Mutating an antibody against a RidA family protein

The target is a RidA family protein from Microbacteriaceae. The site is a mostly helical surface that mixes small hydrophobic side chains with charged ones, many of them acidic, and is bordered by strands and loops.

Target sequence: MTEIIRTPGQSSVLPGAVRAGNLILTSGAIGTSVFATLRTEERTPFPQQAAEALAEVIRHVEDAGGTKDTILRIEVFLASKDFYPAWNAEFQKVWPEPGPARSVAIVELANPAILIELHAVAVAAE

Starting antibody Fv: VH: EVQLQQSGPELVKPGASVKISCKASGYTFTDYFMNWVKQSHGKSLEWIGNINTRFGTTSYNQKFKGKATLTVDKSSTTAYMELRSLTSEDSAVYYCTRTERSNGSLDYWGQGTTLTVSS VL: DIVMTQSHKFMSTSVGDRVSITCKASQDVLYYLAWYQQKPGQSPKLLIYSASSRHTGVPDRFTGSGSGTDFTFTISSVQAEDLAVYYCQQGYYSERTFGGGTKLEIK

Folding the sequences together gives this model.
Amino acid sequence: MTEIIRTPGQSSVLPGAVRAGNLILTSGAIGTSVFATLRTEERTPFPQQAAEALAEVIRHVEDAGGTKDTILRIEVFLASKDFYPAWNAEFQKVWPEPGPARSVAIVELANPAILIELHAVAVAAE
Amino acid sequence: EVQLQQSGPELVKPGASVKISCKASGYTFTDYFMNWVKQSHGKSLEWIGNINTRFGTTSYNQKFKGKATLTVDKSSTTAYMELRSLTSEDSAVYYCTRTERSNGSLDYWGQGTTLTVSS
Amino acid sequence: DIVMTQSHKFMSTSVGDRVSITCKASQDVLYYLAWYQQKPGQSPKLLIYSASSRHTGVPDRFTGSGSGTDFTFTISSVQAEDLAVYYCQQGYYSERTFGGGTKLEIK
């Protein structure tokens, strides 16, 4: 039976990643600064949220035995299409050459303070 | 209490290899990545790389790929760094230091291992 | 590589003075910035993480500020035991890089 391993995440109830064999799936990652603003009208600016969420999703993959270069797919949920250029800029800083497969959707996220949420599918590094 | 105890000073000849150890105690070894840092005499700190102590996966500074090899022994809670093809430029103090998972900082450091490469 | 620049290699001060050490990143590193103290003959010691958060046991006189590319480390009232080299370090995503260090000398 394939062992299922859970590694810590942004909350006590959601793992950062779940690993089965070589396959790694992350929970949705949001900007770390967003947590202080969830109950207020204040908003962390989108470029900061995008950079933080990307750092978090990569860290979740690393904690489960992957690397940024073993990420197969990034699923991106944006609160507005207006954020796409800033998101694309952040993505290209991390992967200036072809990187993970990517999909982007415009959605209403679970809290209006959240402007971006990232999900990764990865494989363990050798 | 968290402790990282490194092996003692090394005096080696050019072309040789050396393996430096870092014994961890006072915490759950597999919960934290272990990093290695080089400090040449009178100079700044250089990150060599790290190792996921749970899965053995490594990341290296490009400068040190081929020079350094990081390993762990979970049963002895010991991390190792092997440096190969030594030259005088490898003479330095080498530190092991762990990554604090929640913030990515290097929160505890070993005492350092002095490596002298001389002919 | 993200280059971390500490423009002053040396700073001279007196006990009781306020001193600030600066660090500039070549790229935006958000708040993924740490400050370390290295006293003569010792290994580095973490003082500040996440740009402004004090590590456990670090006295209140040590503070950090800034985000993005410009960071400041401040000692509000210098003590004699603060004689050390201070390093900034970024840890955003991938490779960690350190500043060149600022040696604080106490008159």
């Amino acid at each position: 039976m394939t062992e299922i391993i859970r590694t810590p995440g942004q909350s006590s109830v959601l793992p950062g990643a779940v690993r089965a064999g070589n396959l790694i799936l992350t929970s949705g990652a949001i900007g770390t600064s967003v947590f202080a603003t969830l109950r207020t009208e204040e908003r962390t600016p989108f470029p900061q949220q995008a950079a933080e969420a990307l750092a978090e999703v990569i860290r979740h993959v690393e904690d489960a035995g992957g690397t940024k270069d073993t990420i197969l797919r990034i699923e991106v949920f944006l609160a507005s299409k207006d954020f796409y250029p800033a998101w694309n800029a952040e993505f290209q800083k991390v992967w200036p050459e072809p990187g993970p497969a990517r999909s982007v959707a415009i959605v209403e996220l679970a809290n209006p303070a959240i402007l971006i949420e990232l999900h990764a599918v990865a494989v363990a590094a050798e | 209490e968290v402790q990282l105890q490194q092996s003692g000073p090394e005096l080696v000849k050019p072309g040789a290899s050396v393996k430096i150890s870092c014994k961890a105690s006072g915490y759950t070894f597999t919960d934290y990545f272990m990093n290695w840092v080089k400090q040449s005499h009178g100079k700044s700190l250089e990150w060599i790389g790290n190792i996921n102590t749970r899965f053995g996966t490594t990341s290296y500074n490009q400068k040190f790929k081929g020079k350094a090899t990081l390993t762990v022994d979970k049963s002895s809670t010991t991390a190792y760094m092997e440096l190969r093809s030594l030259t005088s430029e490898d003479s330095a103090v080498y530190y092991c230091t762990r990554t604090e998972r929640s913030n990515g900082s290097l929160d505890y450091w070993g005492q350092g291992t002095t490596l002298t490469v001389s002919s | 590589d993200i280059v971390m620049t500490q423009s002053h290699k040396f700073m001279s001060t007196s006990v009781g003075d306020r001193v600030s050490i600066t660090c500039k990143a070549s790229q935006d590193v958000l708040y993924y910035l740490a400050w370390y103290q290295q006293k003569p003959g010792q290994s580095p010691k973490l003082l500040i993480y996440s740009a402004s958060s004090r590590h456990t046991g670090v006295p209140d006189r040590f503070t950090g500020s800034g985000s993005g590319t410009d960071f400041t480390f401040t000692i509000s009232s210098v003590q004699a035991e603060d004689l050390a080299v201070y390093y900034c370090q970024q840890g955003y995503y991938s490779e960690r890089t350190f500043g060149g260090g600022t040696k604080l000398e106490i008159k």

Residues are numbered sequentially along each chain, not by an antibody scheme. All structures and mutation effects here are inferred from computer predictions, not measured.

In the starting model, heavy F33 lies against target E62 and D63, and heavy N52, F55 and T57 gather near the end of that helix. Light L30, Y31, Y32, Y92 and Y93 cover its earlier turns, from target Q48 to I58. Each mutant is built on the running best, initially this design.

We begin with Y to M at light position 93, where the tyrosine rests on target I58 and V94. Set against the running best, this mutant is predicted to be a much stronger binder. The methionine keeps target I58 and trades V94 for L54 and A55, so a flexible, nonpolar chain may fit this patch better than a ring. M93 carries forward.

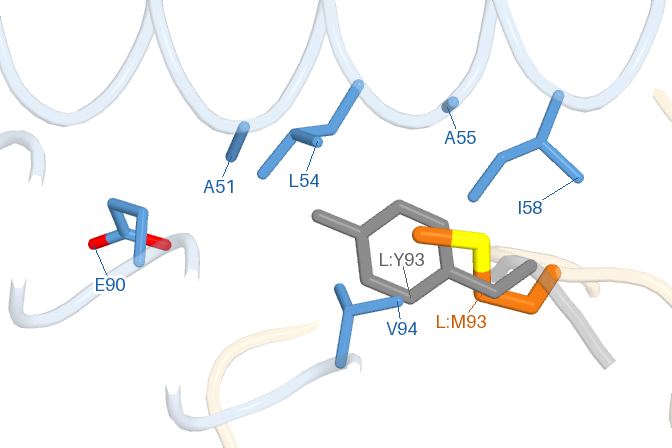
Y to M at light 93 near target L54, A55, I58 and V94, with the old side chain gray, the new one orange and the target blue. In every panel, a dashed line is a polar contact in that particular model; the description keeps to bonds found in a majority of the models.

Next is F to Y at heavy position 55, whose ring nestles among target I5, R19, A64 and G65. Checked in silico, it looks like a major downgrade. No reliable pose emerges to explain why, though the added hydroxyl may be hard to accommodate there. F55 stays.

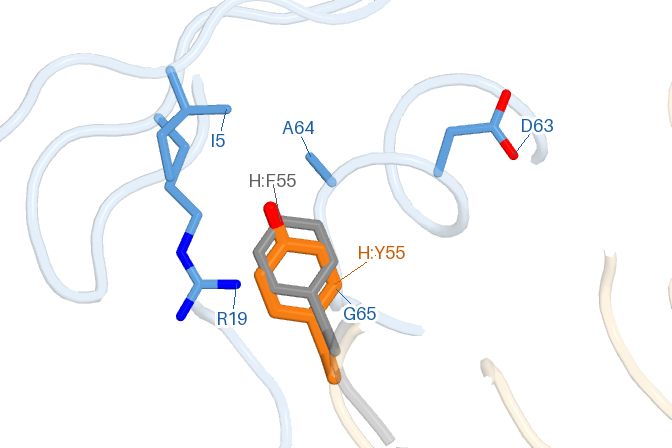
F to Y at heavy 55, with target I5, R19, A64 and G65.

Now S to R at heavy position 102 joins M to L at light position 93. The serine has no consistent contact, while the methionine touches target L54, A55 and I58. The prediction is improved binding. The leucine meets target A55 and V94, and the arginine finds no lasting partner. Leucine's shape or extra positive charge near an acidic surface could be responsible. Both mutations enter the running best.

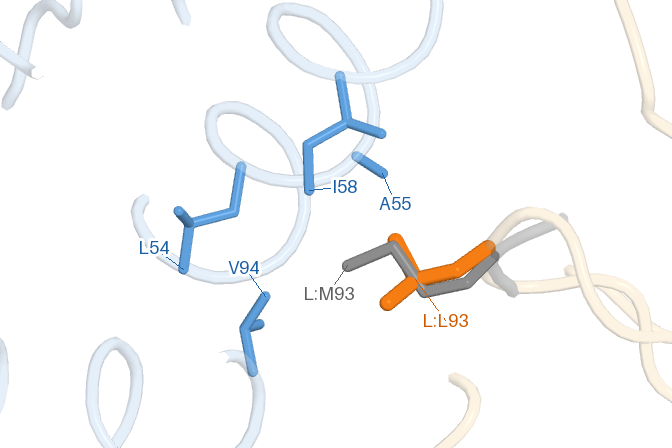
M to L at light 93, with target L54, A55, I58 and V94.

As for F to H at heavy position 55, replacing the ring that covers target I5, R19, A64 and G65, the antibody is predicted to end up binding far worse. Histidine gains a hydrogen bond to the target D63 backbone but loses I5 and R19. The bond apparently cannot replace the larger, nonpolar ring's packing, and F55 is kept.

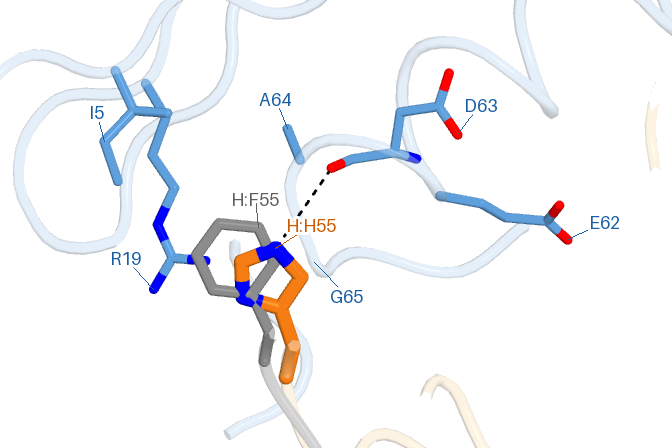
F to H at heavy 55, with target I5, R19, D63, A64 and G65.

The next mutant combines Y to F at light position 32 with S to Q at light position 94. The tyrosine grazes target T32, E52 and A55, and the serine just reaches target E62. Compared with the running best, it is a weaker predicted binder and is dropped. Light Q94 leans on target E62, but light F32 has no stable contact. The tyrosine hydroxyl may matter more than its faint contacts suggest.

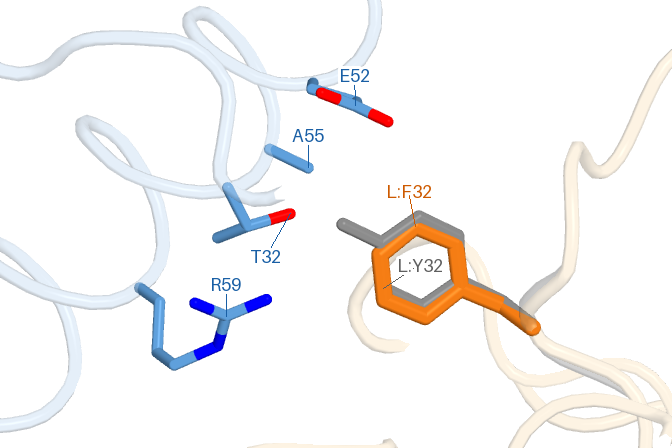
Y to F at light 32, with target T32, E52, A55 and R59.

S to Q at light position 94, beside target E62, then comes with Y to S at light position 31, where the tyrosine hydrogen bonds to target T32 and lies on E52. Computationally, it looks like a wash, and neither is adopted. Light S31 loses those contacts, while light Q94 hydrogen bonds to target E62. The changes may cancel, or both may matter little.

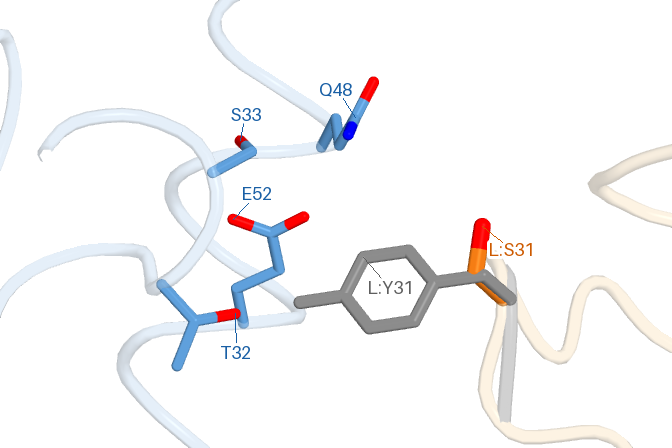
Y to S at light 31, with target T32, S33, Q48 and E52.

Y to L at light position 92 is paired with S to A at light position 94. The tyrosine covers target A51 and A55 and hydrogen bonds to the A51 backbone, while the serine brushes target E62. The model reports severely impaired binding, with no trustworthy pose. Leucine cannot supply the tyrosine's hydrogen bond, a plausible cause, though the alanine may contribute. Both are discarded.

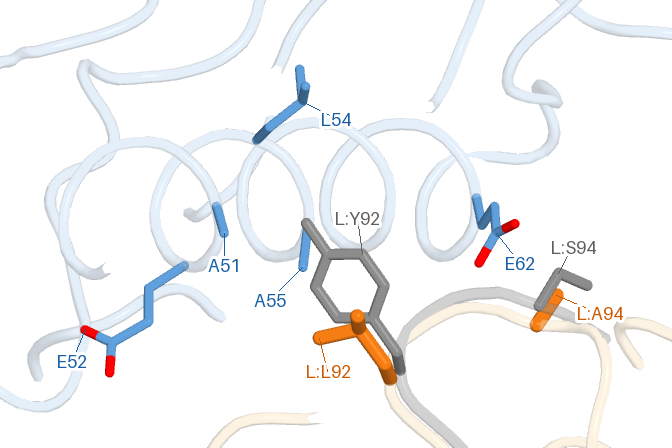
Y to L at light 92 and S to A at light 94, with target A51, A55 and E62.

Then come Y to N at light position 92 and L to V at light position 93. The tyrosine sits on target A51 and A55, the leucine on target A55 and V94. The antibody ends up with far worse predicted binding, and its placement is uncertain. The shorter side chains may fail to reach across the helix. The running best stands.

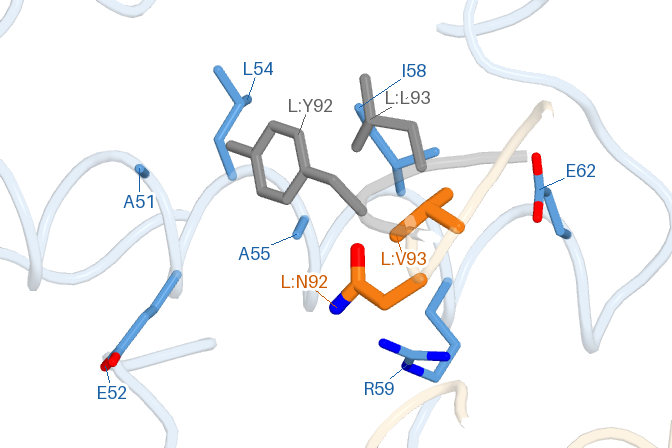
Y to N at light 92 and L to V at light 93, with target A51, A55 and I58.

F to Y at heavy position 33 accompanies Y to F at light position 32. Heavy F33 presses on target E62, and light Y32 skims target T32, E52 and A55. Against the running best, this is a much weaker binder in the prediction and is set aside. Heavy Y33 adds hydrogen bonds to target E62 and D63, but heavy R101 loses its salt bridge to E62. The new hydroxyl may compete with the arginine, although light F32 also appeared in an earlier weaker mutant.

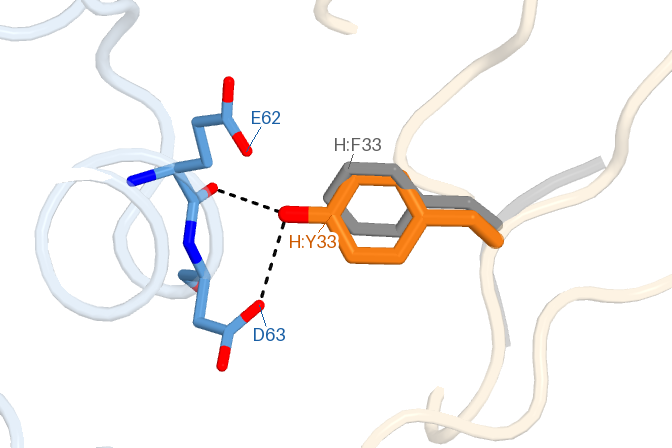
F to Y at heavy 33, with target E62 and D63.

Next are N to D at heavy position 52 and R to S at heavy position 101. The asparagine hydrogen bonds to the target E62 backbone, while the arginine lies along target R59 and forms salt bridges with E62 and D63. In silico, this looks like a steep downgrade, without a dependable pose. Both mutations make the antibody more negative beside two target acids, which probably causes repulsion. Neither is kept.

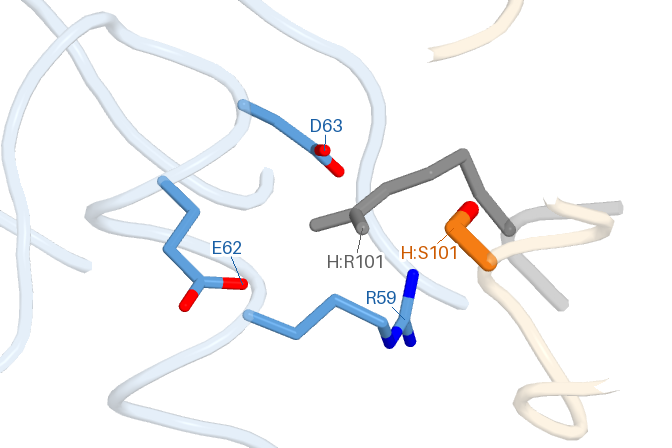
R to S at heavy 101, overlaid on the earlier design's pose, with target R59, E62 and D63.

Another heavy chain pair is T to E at position 99 and R to K at position 102. Neither old residue holds a steady contact. The computed result is improved binding, making this the running best. Heavy E99 still has no regular partner, and heavy K102 only grazes target R59. Elsewhere, heavy T57 picks up target A125 and gives up a hydrogen bond to the G65 backbone. These contacts do not clearly explain the gain.

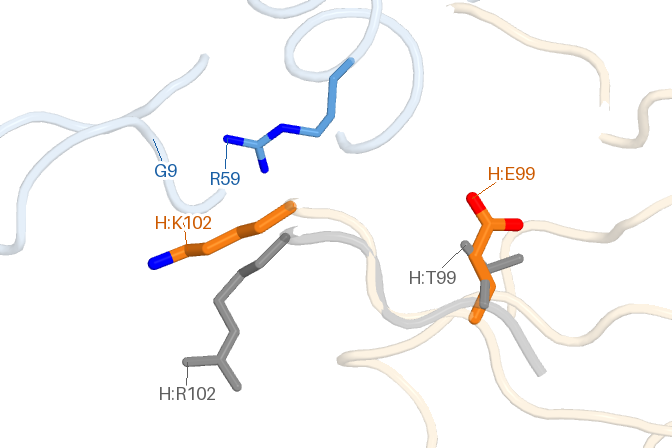
T to E at heavy 99 and R to K at heavy 102, with target G9 and R59.

Consider F to Q at heavy position 33 with Y to V at light position 92. The phenylalanine rests on target E62 and D63, and the tyrosine touches target A55 and hydrogen bonds to the A51 backbone. Modelled binding ends up far worse. Both replacements make only glancing contact, suggesting that one or both rings are needed to fill the interface. Both rings stay.

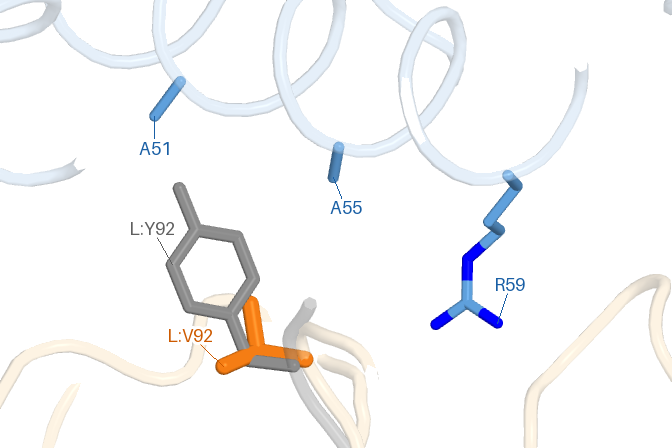
Y to V at light 92, with target A51, A55 and R59.

K to W at heavy position 102 comes with S to R at light position 94. The lysine brushes target R59, and the serine now hydrogen bonds to target E62. Beside the running best, this mutant is expected to be a far weaker binder and is dropped. Light R94 loses that bond, and heavy W102 scarcely reaches target E56 and R59. Either may be too bulky, and placing an arginine near an acid evidently does not guarantee a salt bridge.

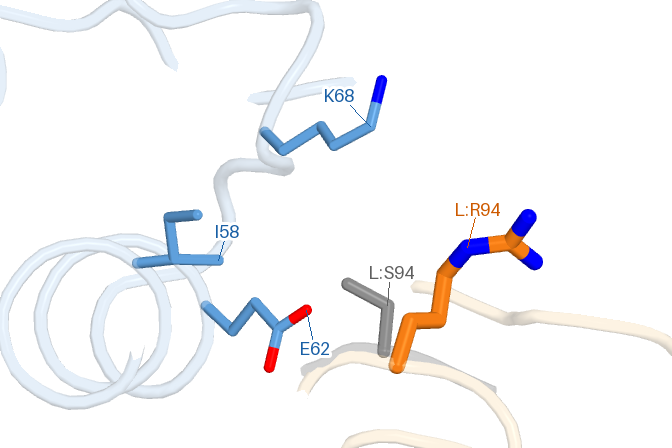
S to R at light 94, with target I58, E62 and K68.

T to E at heavy position 57 changes a residue lying against target G65 and A125. Checked computationally, it looks like a downgrade. The glutamate keeps target A125 but moves from G65 to T67. A long, charged side chain may suit this loop less well than compact threonine, which stays.

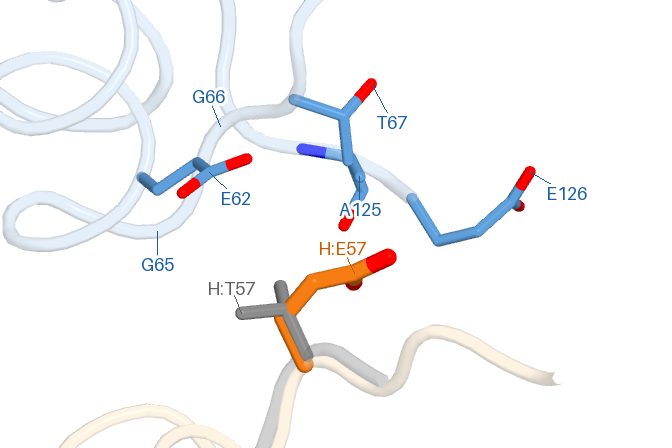
T to E at heavy 57, with target G65, T67, A125 and E126.

The best design overall carries T to E at heavy position 99, S to K at heavy position 102 and Y to L at light position 93. It is predicted to bind far better than the start, with a confidently modelled interface.

Final antibody Fv: VH: EVQLQQSGPELVKPGASVKISCKASGYTFTDYFMNWVKQSHGKSLEWIGNINTRFGTTSYNQKFKGKATLTVDKSSTTAYMELRSLTSEDSAVYYCTREERKNGSLDYWGQGTTLTVSS VL: DIVMTQSHKFMSTSVGDRVSITCKASQDVLYYLAWYQQKPGQSPKLLIYSASSRHTGVPDRFTGSGSGTDFTFTISSVQAEDLAVYYCQQGYLSERTFGGGTKLEIK

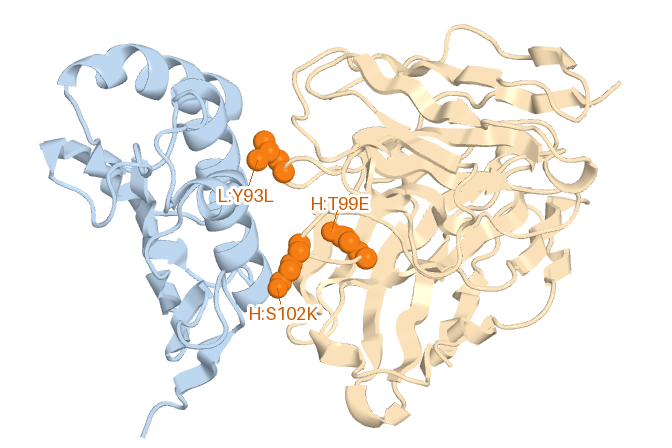
The final complex, with the target pale blue, the antibody pale orange and side chains that differ from the start as orange spheres.

The predictions favor a binder that covers the target's helix with rings and meets its acids with polar partners. Around target A51 and A55, they prefer tyrosine at light 92 and a nonaromatic, hydrophobic leucine or methionine at light 93. Around target E62 and D63, they favor heavy F33 for packing, heavy N52 and a small light S94 for hydrogen bonds, and heavy R101 for salt bridges. Beyond the helix, they prefer phenylalanine at heavy 55 and compact threonine at heavy 57. Heavy E99 and K102 are favored as a pair, for unclear reasons.

Single mutations argue against tyrosine or histidine at heavy 55, glutamate at heavy 57 and tyrosine at light 93. Paired mutations argue, less decisively, against shrinking light 92, removing the hydroxyl of light Y32, replacing heavy F33 or adding negative charge beside target E62 and D63. On this surface, the predictions favor preserving existing packing and salt bridges over trading them for new hydrogen bonds.